How a predicted antibody interface on a Rhizopus AD domain responds to mutation

Our target is the AD domain-containing protein from Rhizopus, and our binder is an antibody Fv, a heavy and a light variable domain, each numbered sequentially along its chain.

The target sequence: MSLDQYSFQDIVSLIGCYTNISTDDDKEYNGYLYTIDPQTSHVVLYDNHHLQVIFHSTIKTIHFDRQRQLDSVELDNAVVKHDTTANLEQTCRELIKYFEMNRIPTEYKEPYIHLLGSARVEPPYVATSVVAENSLVRKRVRDLVMEFYLKKKEK

The starting binder, heavy then light: VH: EVQLLESGGGVVQPGGSLRLSCAASGFTIRKVVMNWVRQAPGRGLEWVSAIIPVGNYAYYADSVKGRFTISRDNSKNTLYLQMNSLRAEDTAVYYCAKWGGYRDSSGKFIANYYWGQGTLVTVSS VL: DIVMTQSPLSLPVTPGEPASISCRSSQSRVDLDGDTWIDWYLQKPGQSPQLLIYLVSNRASGVPDRFSGSGSGTDFTLKISRVEAEDVGVYYCMQSIQVPLTFGQGTRLEIK

The predicted pose of the binder on its target:
Amino acid sequence: MSLDQYSFQDIVSLIGCYTNISTDDDKEYNGYLYTIDPQTSHVVLYDNHHLQVIFHSTIKTIHFDRQRQLDSVELDNAVVKHDTTANLEQTCRELIKYFEMNRIPTEYKEPYIHLLGSARVEPPYVATSVVAENSLVRKRVRDLVMEFYLKKKEK
Amino acid sequence: EVQLLESGGGVVQPGGSLRLSCAASGFTIRKVVMNWVRQAPGRGLEWVSAIIPVGNYAYYADSVKGRFTISRDNSKNTLYLQMNSLRAEDTAVYYCAKWGGYRDSSGKFIANYYWGQGTLVTVSS
Amino acid sequence: DIVMTQSPLSLPVTPGEPASISCRSSQSRVDLDGDTWIDWYLQKPGQSPQLLIYLVSNRASGVPDRFSGSGSGTDFTLKISRVEAEDVGVYYCMQSIQVPLTFGQGTRLEIK
Repeated sequence: MSLDQYSFQDIVSLIGCYTNISTDDDKEYNGYLYTIDPQTSHVVLYDNHHLQVIFHSTIKTIHFDRQRQLDSVELDNAVVKHDTTANLEQTCRELIKYFEMNRIPTEYKEPYIHLLGSARVEPPYVATSVVAENSLVRKRVRDLVMEFYLKKKEK
Repeated sequence: EVQLLESGGGVVQPGGSLRLSCAASGFTIRKVVMNWVRQAPGRGLEWVSAIIPVGNYAYYADSVKGRFTISRDNSKNTLYLQMNSLRAEDTAVYYCAKWGGYRDSSGKFIANYYWGQGTLVTVSS
Repeated sequence: DIVMTQSPLSLPVTPGEPASISCRSSQSRVDLDGDTWIDWYLQKPGQSPQLLIYLVSNRASGVPDRFSGSGSGTDFTLKISRVEAEDVGVYYCMQSIQVPLTFGQGTRLEIK
């Protein structure tokens, strides 16, 4: 099923709906719709413990249950709450590895993770902790940090 | 009572930056789609950007993509537009706008739309 | 992109007479609930835009009943049954179903 059939108004109205996704490798994902990333079209679900990122290109079927819908405030608070319980030192090391796996030039100068010569991630190493003067760089780094937490919580 | 108060406009040179603010009262910006719309002098309305209620995800007009960043601070109930690499064609009055609503007891959508007064951005050499 | 095309672009009207403004969208699209996201705005001289009509035909709170909206598919109309002096300004239609959100060019309503 193509995501093109869902309008802007549909996406806004579906935030918080319980969602089932089947992918090309026959894996299933269940969770509440957090968003559809406007740049990548990747689908972000919350499964009561983790945010999951499902790449748009891998989606075979997607189903939204409009009778099971969470408040957007509850979703945001749940994600923030999970992040504040993390071991900061361990999280920092894992995030550095994630940047390196994505071939991002990375240099750690305690307590900051420096990227691309022009951006840094400060403690507590969350998406809102990204500092950059260039807004495109800032947005890209924020997206990578968010992807890291979503993939980390899948395990 | 809903109010939207823009600030931060001014005169800048091409290539410069400005940050616009929109202080909201009477509703919670975290729960709604918020928009920036601009109007060049003597011209029509042009949508610039929207931010959706969850995850600070945003949409942009092609003319500003990569240069402008919409954001919000939920603790201050304030919407922002960071404008970088400004060009003469960005000269306009910039409005923040709320375009949401609610469903009444019969399930019908009731629009609850508000616009700020606008703030002028002038980009000139 | 959905292009919104208004006509006329200039509309001189004698007070007390009806007025009609047309808006055509380049594409027809409805949401999952069957709603058509076409709105009408009035921008009075020196003011911010104000909502008149939403979802094709619903009057916004506080809008006089002399304003009405209609249409379907790609063709939409705003009507004013009896124009008053306070109705002077520029009228815009807008679609919000698809990014980028887009406005018509505007129709300047003036008193003859």

Every structure and every binding outcome you'll hear about is computed; nothing here has been measured.

The first candidate carries heavy Gly55Leu/light Leu32Phe. Heavy Gly55, in CDR-H2, makes a backbone hydrogen bond to target Asp76. Light Leu32, in CDR-L1, rests against target Tyr6 and Asp10, and its backbone hydrogen-bonds Asp10. The binder bearing both mutations is predicted to engage the target less tightly than the starting design does, so the start remains the incumbent. Phe32 keeps its old contacts and adds Leu14. Leu55 touches Tyr34 and Thr35 but loses the bond to Asp76, and greasy contact may not repay that loss.

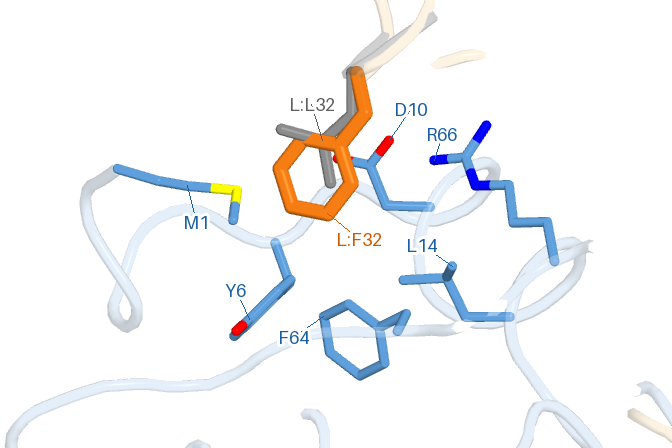
Light Leu32Phe with target residues Tyr6, Asp10, Leu14 and Arg66; the old side chain is gray, the new one orange and the target's residues blue. Here and below, any dashes link polar atoms that lie close in one sampled model; some don't hold up in repeat predictions, and the text doesn't count them.

Next comes light Ser96His/light Leu101Phe, both in CDR-L3. In the incumbent, Ser96 hydrogen-bonds target Gln9 through backbone and side chain alike, and Leu101 sits against target Phe8. The pair is predicted to improve binding, and this candidate becomes the incumbent. His96 keeps both bonds to Gln9, and Phe101 still meets Phe8. Elsewhere, heavy Arg30 now reaches the backbone of target Ser72, while light Ile97 lets go of Ser7 and Gln9. An aromatic ring plausibly suits Phe8 better than leucine does, though the two mutations aren't separated here.

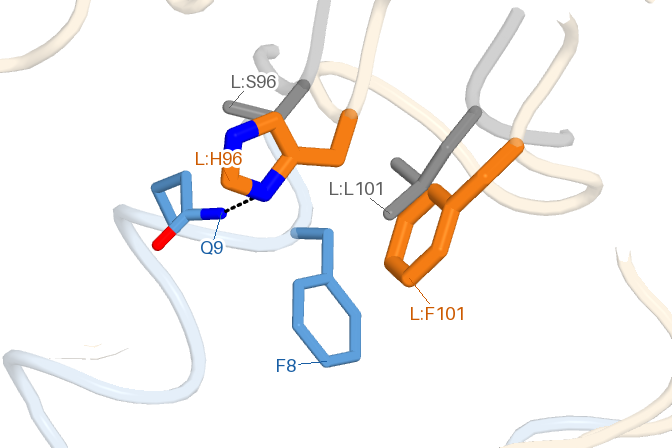
Light Ser96His and Leu101Phe beside target residues Phe8 and Gln9.

Now heavy Arg30Asn/light Leu32Gly. Heavy Arg30, in CDR-H1, forms a salt bridge with target Asp76, bonds the backbone of Ser72 and lies along Val73. Light Leu32 covers target Tyr6, Asp10 and Leu14. In our computational screen, this pair is predicted to weaken binding severely, and the incumbent stays. Asn30 only grazes Ser72 and Val73. Gly32 keeps its backbone bond to Asp10 and nothing more. The likely reason is a double loss, of a positive charge facing Asp76 and of a hydrophobic side chain in CDR-L1; we can't say which costs more.

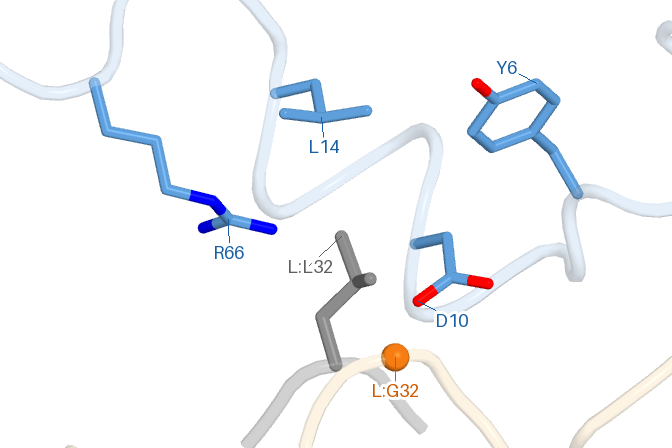
Light Leu32Gly, with target residues Tyr6, Asp10, Leu14 and Arg66.

The following candidate has light Trp37Leu/light Ile97Leu. Trp37, in CDR-L1, lies against target Gln9. Ile97, in CDR-L3, pairs backbone to backbone with target Phe8. Binder with both leucines: a weaker hit than the incumbent, by prediction, and it is set aside. Curiously, Leu97 gains contacts, touching Ser7 and extending its backbone pairing to Gln9, while Leu37 still reaches Gln9. Light Arg29 does lose its bond to the backbone of Asp4. Leucine offers less surface than tryptophan, which may matter, but the contacts don't settle it.

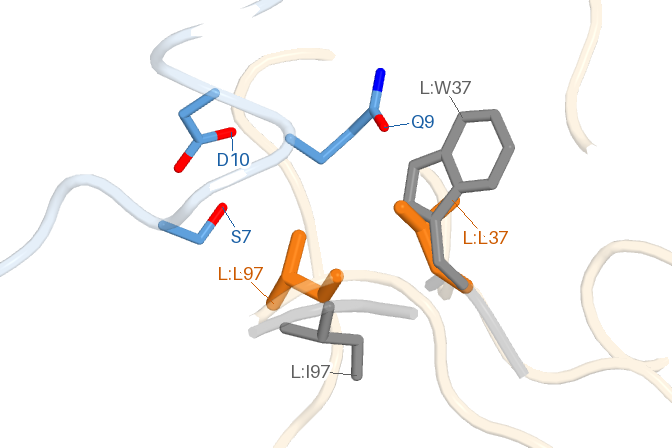
Light Ile97Leu and Trp37Leu near target residues Ser7, Gln9 and Asp10.

Light Asp31Ser/light Phe101Leu follows. Asp31, in CDR-L1, sits near target Asp10, like charge facing like charge. Phe101 rests on target Phe8. In this variant, recognition of the target is predicted to be poorer than in the incumbent, which holds its place. Ser31 makes only light contact with Ser7 and Asp10, and Leu101 now just brushes Phe8. Removing the awkward charge brings no visible gain in this pairing, perhaps because the lost aromatic contact outweighs it.

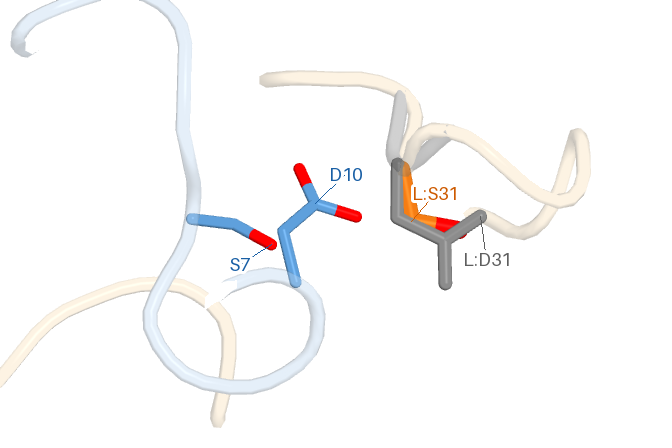
Light Asp31Ser, shown with target residues Ser7 and Asp10.

Then we have heavy Tyr59Lys/light Ile97Ala. Heavy Tyr59, in CDR-H2, covers target Phe8 and Pro38; light Ile97 contributes its backbone pairing with Phe8. The binder bearing these mutations is modelled as engaging the target less tightly than the incumbent does, so nothing carries forward. Ala97 keeps the backbone pairing. Lys59 loses Phe8 and hardly meets Pro38. A flexible charged chain is probably a poor substitute for an aromatic ring against these two nonpolar residues.

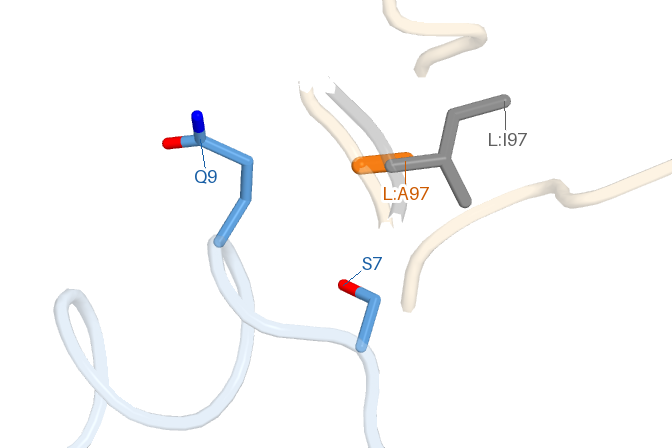
Light Ile97Ala, with target residues Ser7 and Gln9.

The next candidate brings heavy Tyr57Asp/light Ile97Arg. Heavy Tyr57, also in CDR-H2, lies over target Tyr34 and Thr35, on a strand, while light Ile97 still pairs with Phe8. Together they are predicted to weaken binding greatly, and the incumbent survives. Asp57 hydrogen-bonds Thr35 but no longer covers Tyr34. Arg97 keeps the Phe8 pairing, touches Ser7 and bonds the backbone of Gln5. The whole pose also shifts. Swapping a broad ring for a small acid is the likeliest fault, though Arg97 may share it.

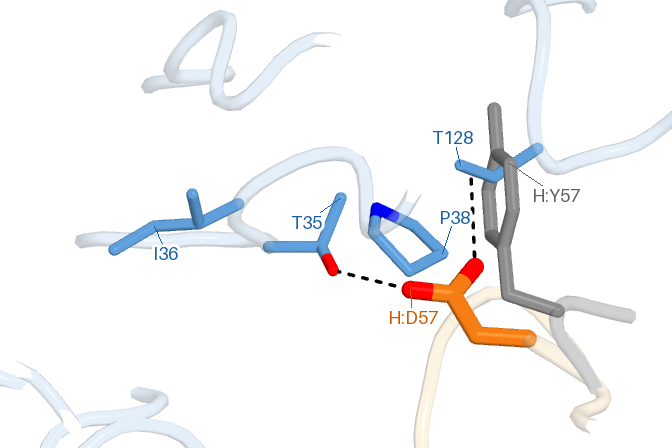
Heavy Tyr57Asp among target residues Thr35, Ile36, Pro38 and Thr128.

Now two heavy-chain mutations, Val54Ile/Phe109Trp. Val54, in CDR-H2, touches target Ile15, Tyr34 and Ser72. Phe109, in CDR-H3, has no lasting contact with the target. In our computational screen, the pair is predicted to strengthen binding, and it becomes the incumbent. Ile54 keeps all three contacts and adds Leu75 and Asp76; Trp109 still makes no steady contact. The slightly larger hydrophobic side chain at 54 is the more visible explanation, although an indirect effect of Trp109 can't be excluded.

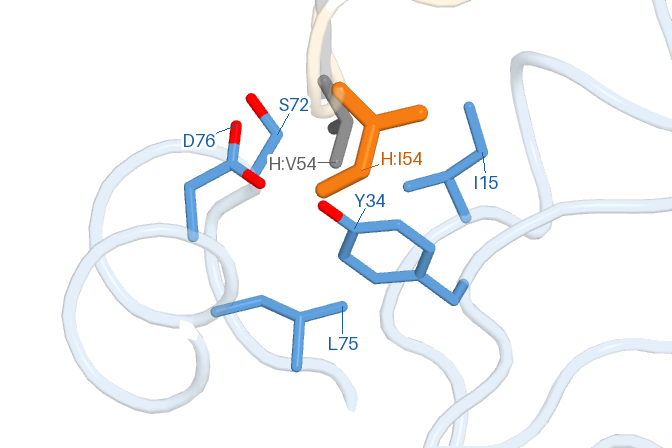
Heavy Val54Ile with target residues Ile15, Tyr34, Ser72, Leu75 and Asp76.

Back to CDR-L1, with light Arg29Tyr/light Asp31Arg. Arg29 bonds the backbones of target Asp4 and Tyr6 and touches Gln5 and Ser7. Asp31 again sits near Asp10. Binder with this pair: a weaker hit than the incumbent, the model expects, and it goes no further. Tyr29 has only a faint contact with Asp4. Arg31 skims Gln5 and Ser7 without forming a salt bridge to Asp10. The loss of Arg29's hydrogen bonds probably hurts, and the new positive charge next door doesn't replace them.

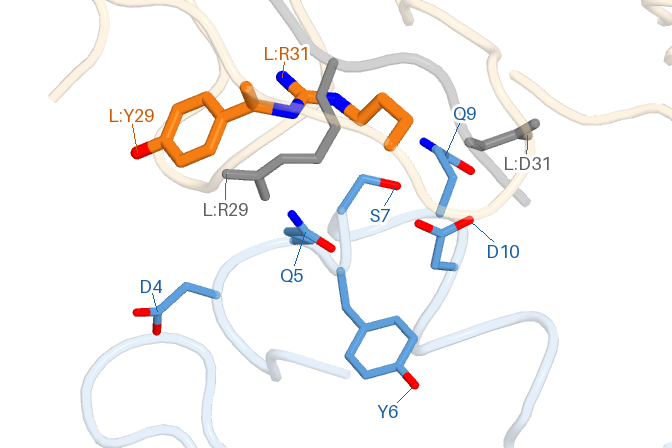
Light Arg29Tyr and Asp31Arg around target residues Asp4 through Ser7, Gln9 and Asp10.

Here we meet heavy Gly55Arg/light Leu32Met. Gly55 still offers its backbone bond to target Asp76, and Leu32 still covers Tyr6, Asp10 and Leu14. In this variant, recognition of the target is predicted to be poorer than in the incumbent, which stays put. Arg55 merely skims Tyr34, Asp76 and Val80, with the backbone bond gone. Met32 trades Tyr6 for Arg66 and keeps its backbone bond to Asp10. Even a side chain of opposite charge to Asp76 doesn't appear to make up for the missing glycine bond.

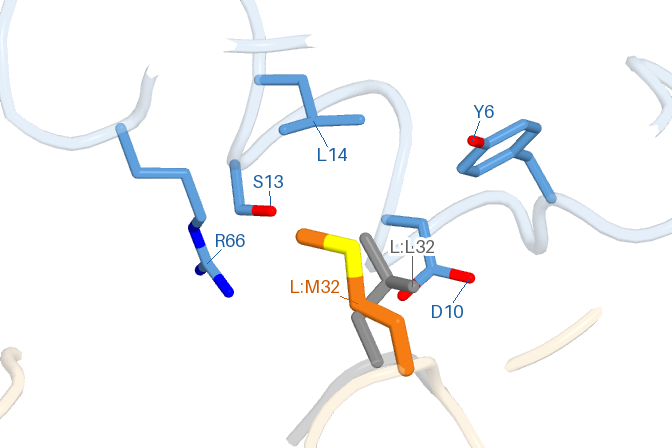
Light Leu32Met with target residues Tyr6, Asp10, Leu14 and Arg66.

The next candidate is heavy Ile54Asn/light Ile97Tyr. Ile54 touches five target residues, Ile15, Tyr34, Ser72, Leu75 and Asp76; light Ile97 pairs its backbone with Phe8. The binder bearing this pair is predicted to engage the target far less tightly than the incumbent does, so it is dropped. Asn54 retains only Ile15 and Tyr34. Tyr97 actually gains, bonding Asp10 and meeting Ser7. A polar side chain in a largely hydrophobic patch is the probable weakness.

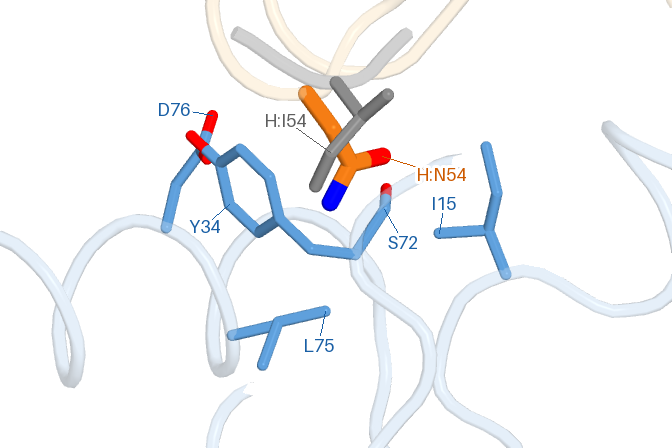
Heavy Ile54Asn, with target residues Ile15, Tyr34, Ser72, Leu75 and Asp76.

Staying in CDR-L3, we take light Ile97Thr/light Val99Ala. Ile97 has its backbone pairing with target Phe8, and Val99 touches the same phenylalanine. The two mutations are predicted to improve binding, and they join the incumbent. Thr97 pairs through its backbone with both Phe8 and Gln9, Ala99 still touches Phe8, and the side chain of neighboring Gln98 now bonds Phe8's backbone. Smaller or more polar side chains may let this loop sit closer, but that is a guess, and the mutations aren't tested apart.

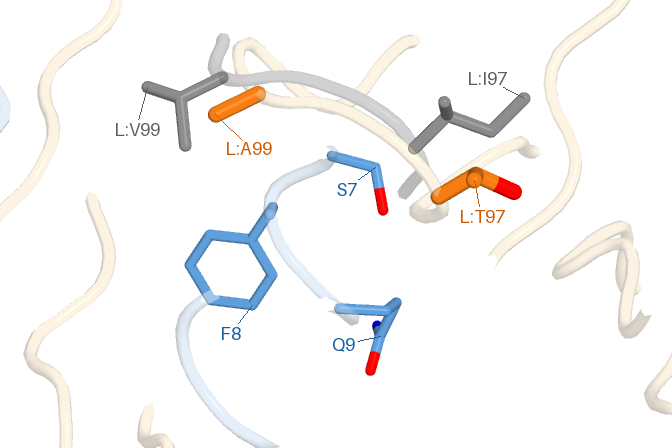
Light Ile97Thr and Val99Ala against target residues Ser7, Phe8 and Gln9.

Light Gln98Pro/light Phe101Ser alters the same loop. Gln98 bonds the backbone of target Phe8 through its side chain, and Phe101 rests on Phe8. In our computational screen, this pair is predicted to weaken binding drastically, and the incumbent is unchanged. Pro98 touches Gln5 instead, Ser101 has no stable contact, and the pose moves. Proline can't supply the side-chain hydrogen bond, and serine can't supply the aromatic surface; either loss could contribute.

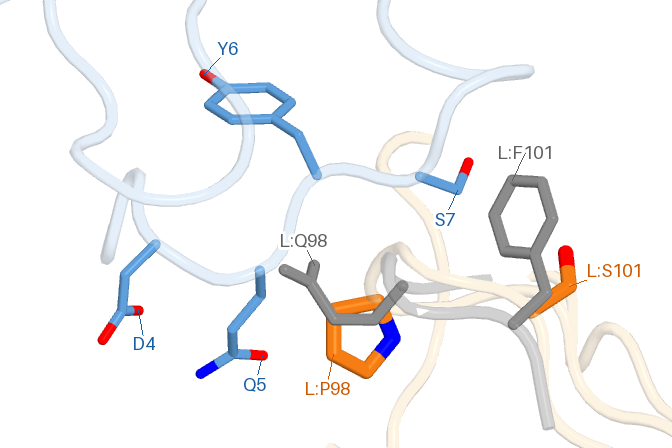
Light Gln98Pro and Phe101Ser near target residues Asp4, Gln5, Tyr6 and Ser7.

Heavy Ile54Trp/light Thr97His is next. Ile54 holds its five target contacts, and Thr97 its backbone pairing with Phe8 and Gln9. Binder with Trp54 and His97: a far weaker hit than the incumbent, by prediction, and it is discarded. Trp54 still touches all five residues. His97 bonds Ser7 but loses the pairing with Gln9, and heavy Pro53 and Gly55 lose their backbone bonds to Ser72 and Asp76. Tryptophan's bulk may disturb its neighbors, even with its own contacts intact.

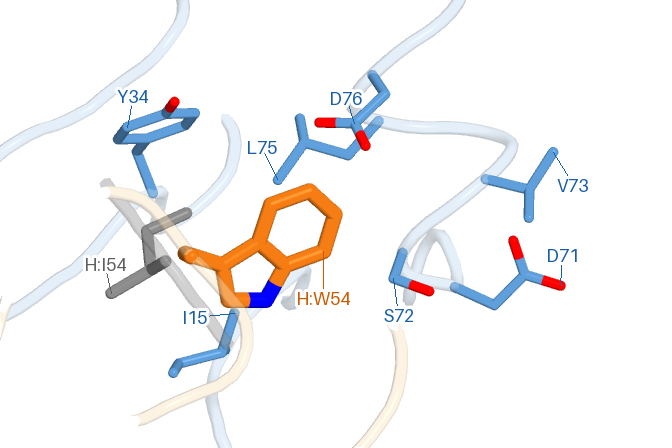
Heavy Ile54Trp among target residues Ile15, Tyr34, Ser72, Val73, Leu75 and Asp76.

Then heavy Pro53Asn/light Thr97Leu. Pro53, in CDR-H2, makes a backbone hydrogen bond to target Ser72, and Thr97 pairs as before. In this variant, recognition of the target is predicted to be poorer than in the incumbent, which remains. Asn53 adds a side-chain bond to Ser72, and Leu97 adds contacts with Ser7 and Gln9. Yet heavy Arg30 gives up its salt bridge with Asp76 for a bond to Asn77, and that lost charge pairing may be the price.

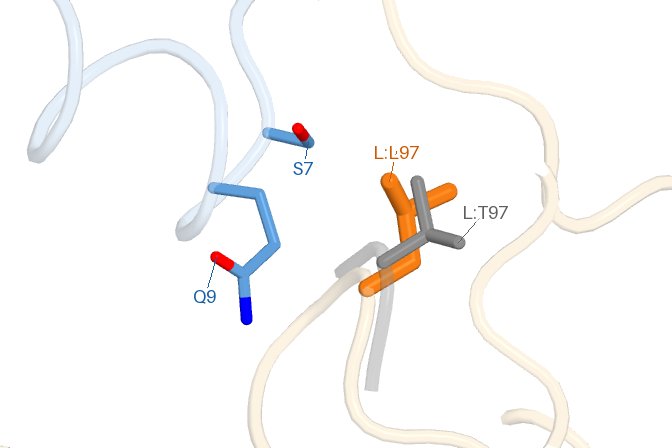
Light Thr97Leu beside target residues Ser7 and Gln9.

We return to the aromatic positions with heavy Tyr57Arg/light Trp37Gln. Tyr57 now covers target Tyr34, Thr35 and Pro38; Trp37 lies against Gln9. The binder bearing both is expected to engage the target much less tightly than the incumbent does, and it isn't kept. Arg57 touches Thr35 and bonds Thr128, but leaves Tyr34 and Pro38. Gln37 still meets Gln9. Losing aromatic surface at two positions is the simplest reading.

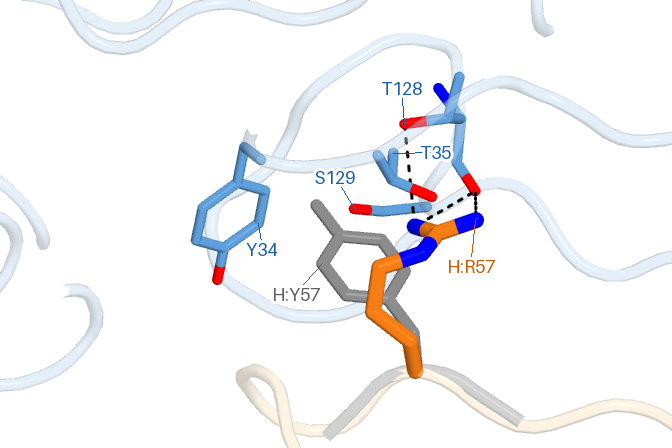
Heavy Tyr57Arg, with target residues Tyr34, Thr35, Thr128 and Ser129.

Heavy Ile52Val/heavy Tyr59Arg stays within CDR-H2. Ile52 touches target Phe8 and Val12, and Tyr59 covers Phe8 and Pro38. The pair is predicted to weaken binding badly, and the incumbent stands. Val52 loses Val12, and Arg59 loses Pro38. Arg30, Pro53 and Gly55 also give up contacts along Ser72 to Asp76. Trimming one hydrophobic side chain and charging another probably suits this nonpolar surface poorly.

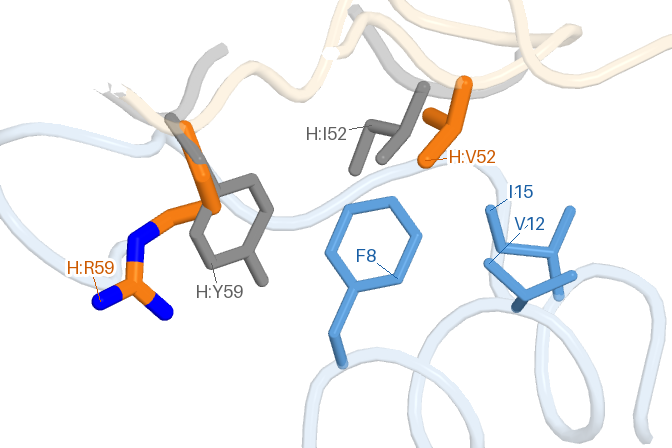
Heavy Ile52Val and Tyr59Arg around target residues Phe8, Val12 and Ile15.

So the overall best is the incumbent that came from light Ile97Thr/Val99Ala. It also carries light Ser96His and Leu101Phe, and heavy Val54Ile and Phe109Trp. It is predicted to bind far better than the starting design.

The final binder, heavy then light: VH: EVQLLESGGGVVQPGGSLRLSCAASGFTIRKVVMNWVRQAPGRGLEWVSAIIPIGNYAYYADSVKGRFTISRDNSKNTLYLQMNSLRAEDTAVYYCAKWGGYRDSSGKWIANYYWGQGTLVTVSS VL: DIVMTQSPLSLPVTPGEPASISCRSSQSRVDLDGDTWIDWYLQKPGQSPQLLIYLVSNRASGVPDRFSGSGSGTDFTLKISRVEAEDVGVYYCMQHTQAPFTFGQGTRLEIK

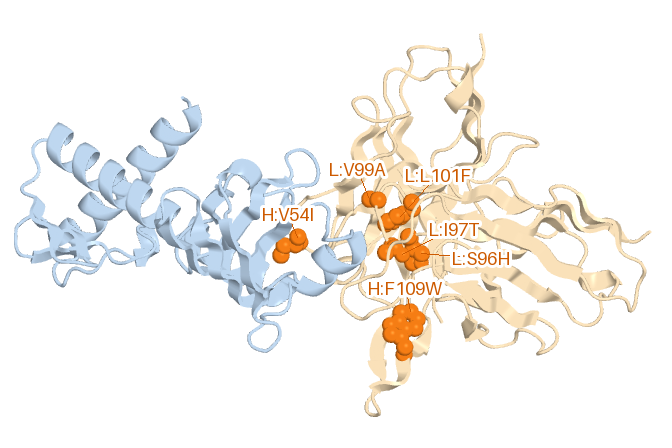
The whole final complex, target pale blue and binder pale orange, with the side chains that differ from the start as orange spheres.

What does this target want from a binder? On the heavy chain, the predictions favor a mid-sized hydrophobic residue at 54, where isoleucine does better than asparagine or tryptophan, and isoleucine at 52. They favor tyrosine at 57 and 59, since every charged replacement loses. They favor arginine at 30, facing Asp76, and glycine at 55, whose backbone bond disappears with leucine or arginine. On the light chain, they favor leucine at 32, tryptophan at 37, arginine at 29, and phenylalanine at 101 against Phe8. At 97, threonine fares best; leucine, histidine and others gain contacts there and still lose, so more contact isn't automatically better. Asp31 looks awkward beside Asp10, yet neither serine nor arginine helps. What to avoid, then, is charge on the aromatic positions, side chains on Gly55, and polar or very bulky residues at heavy 54. Keep one doubt in mind: every candidate changes two positions at once, so these are leanings, not proofs, until each mutation is tried alone.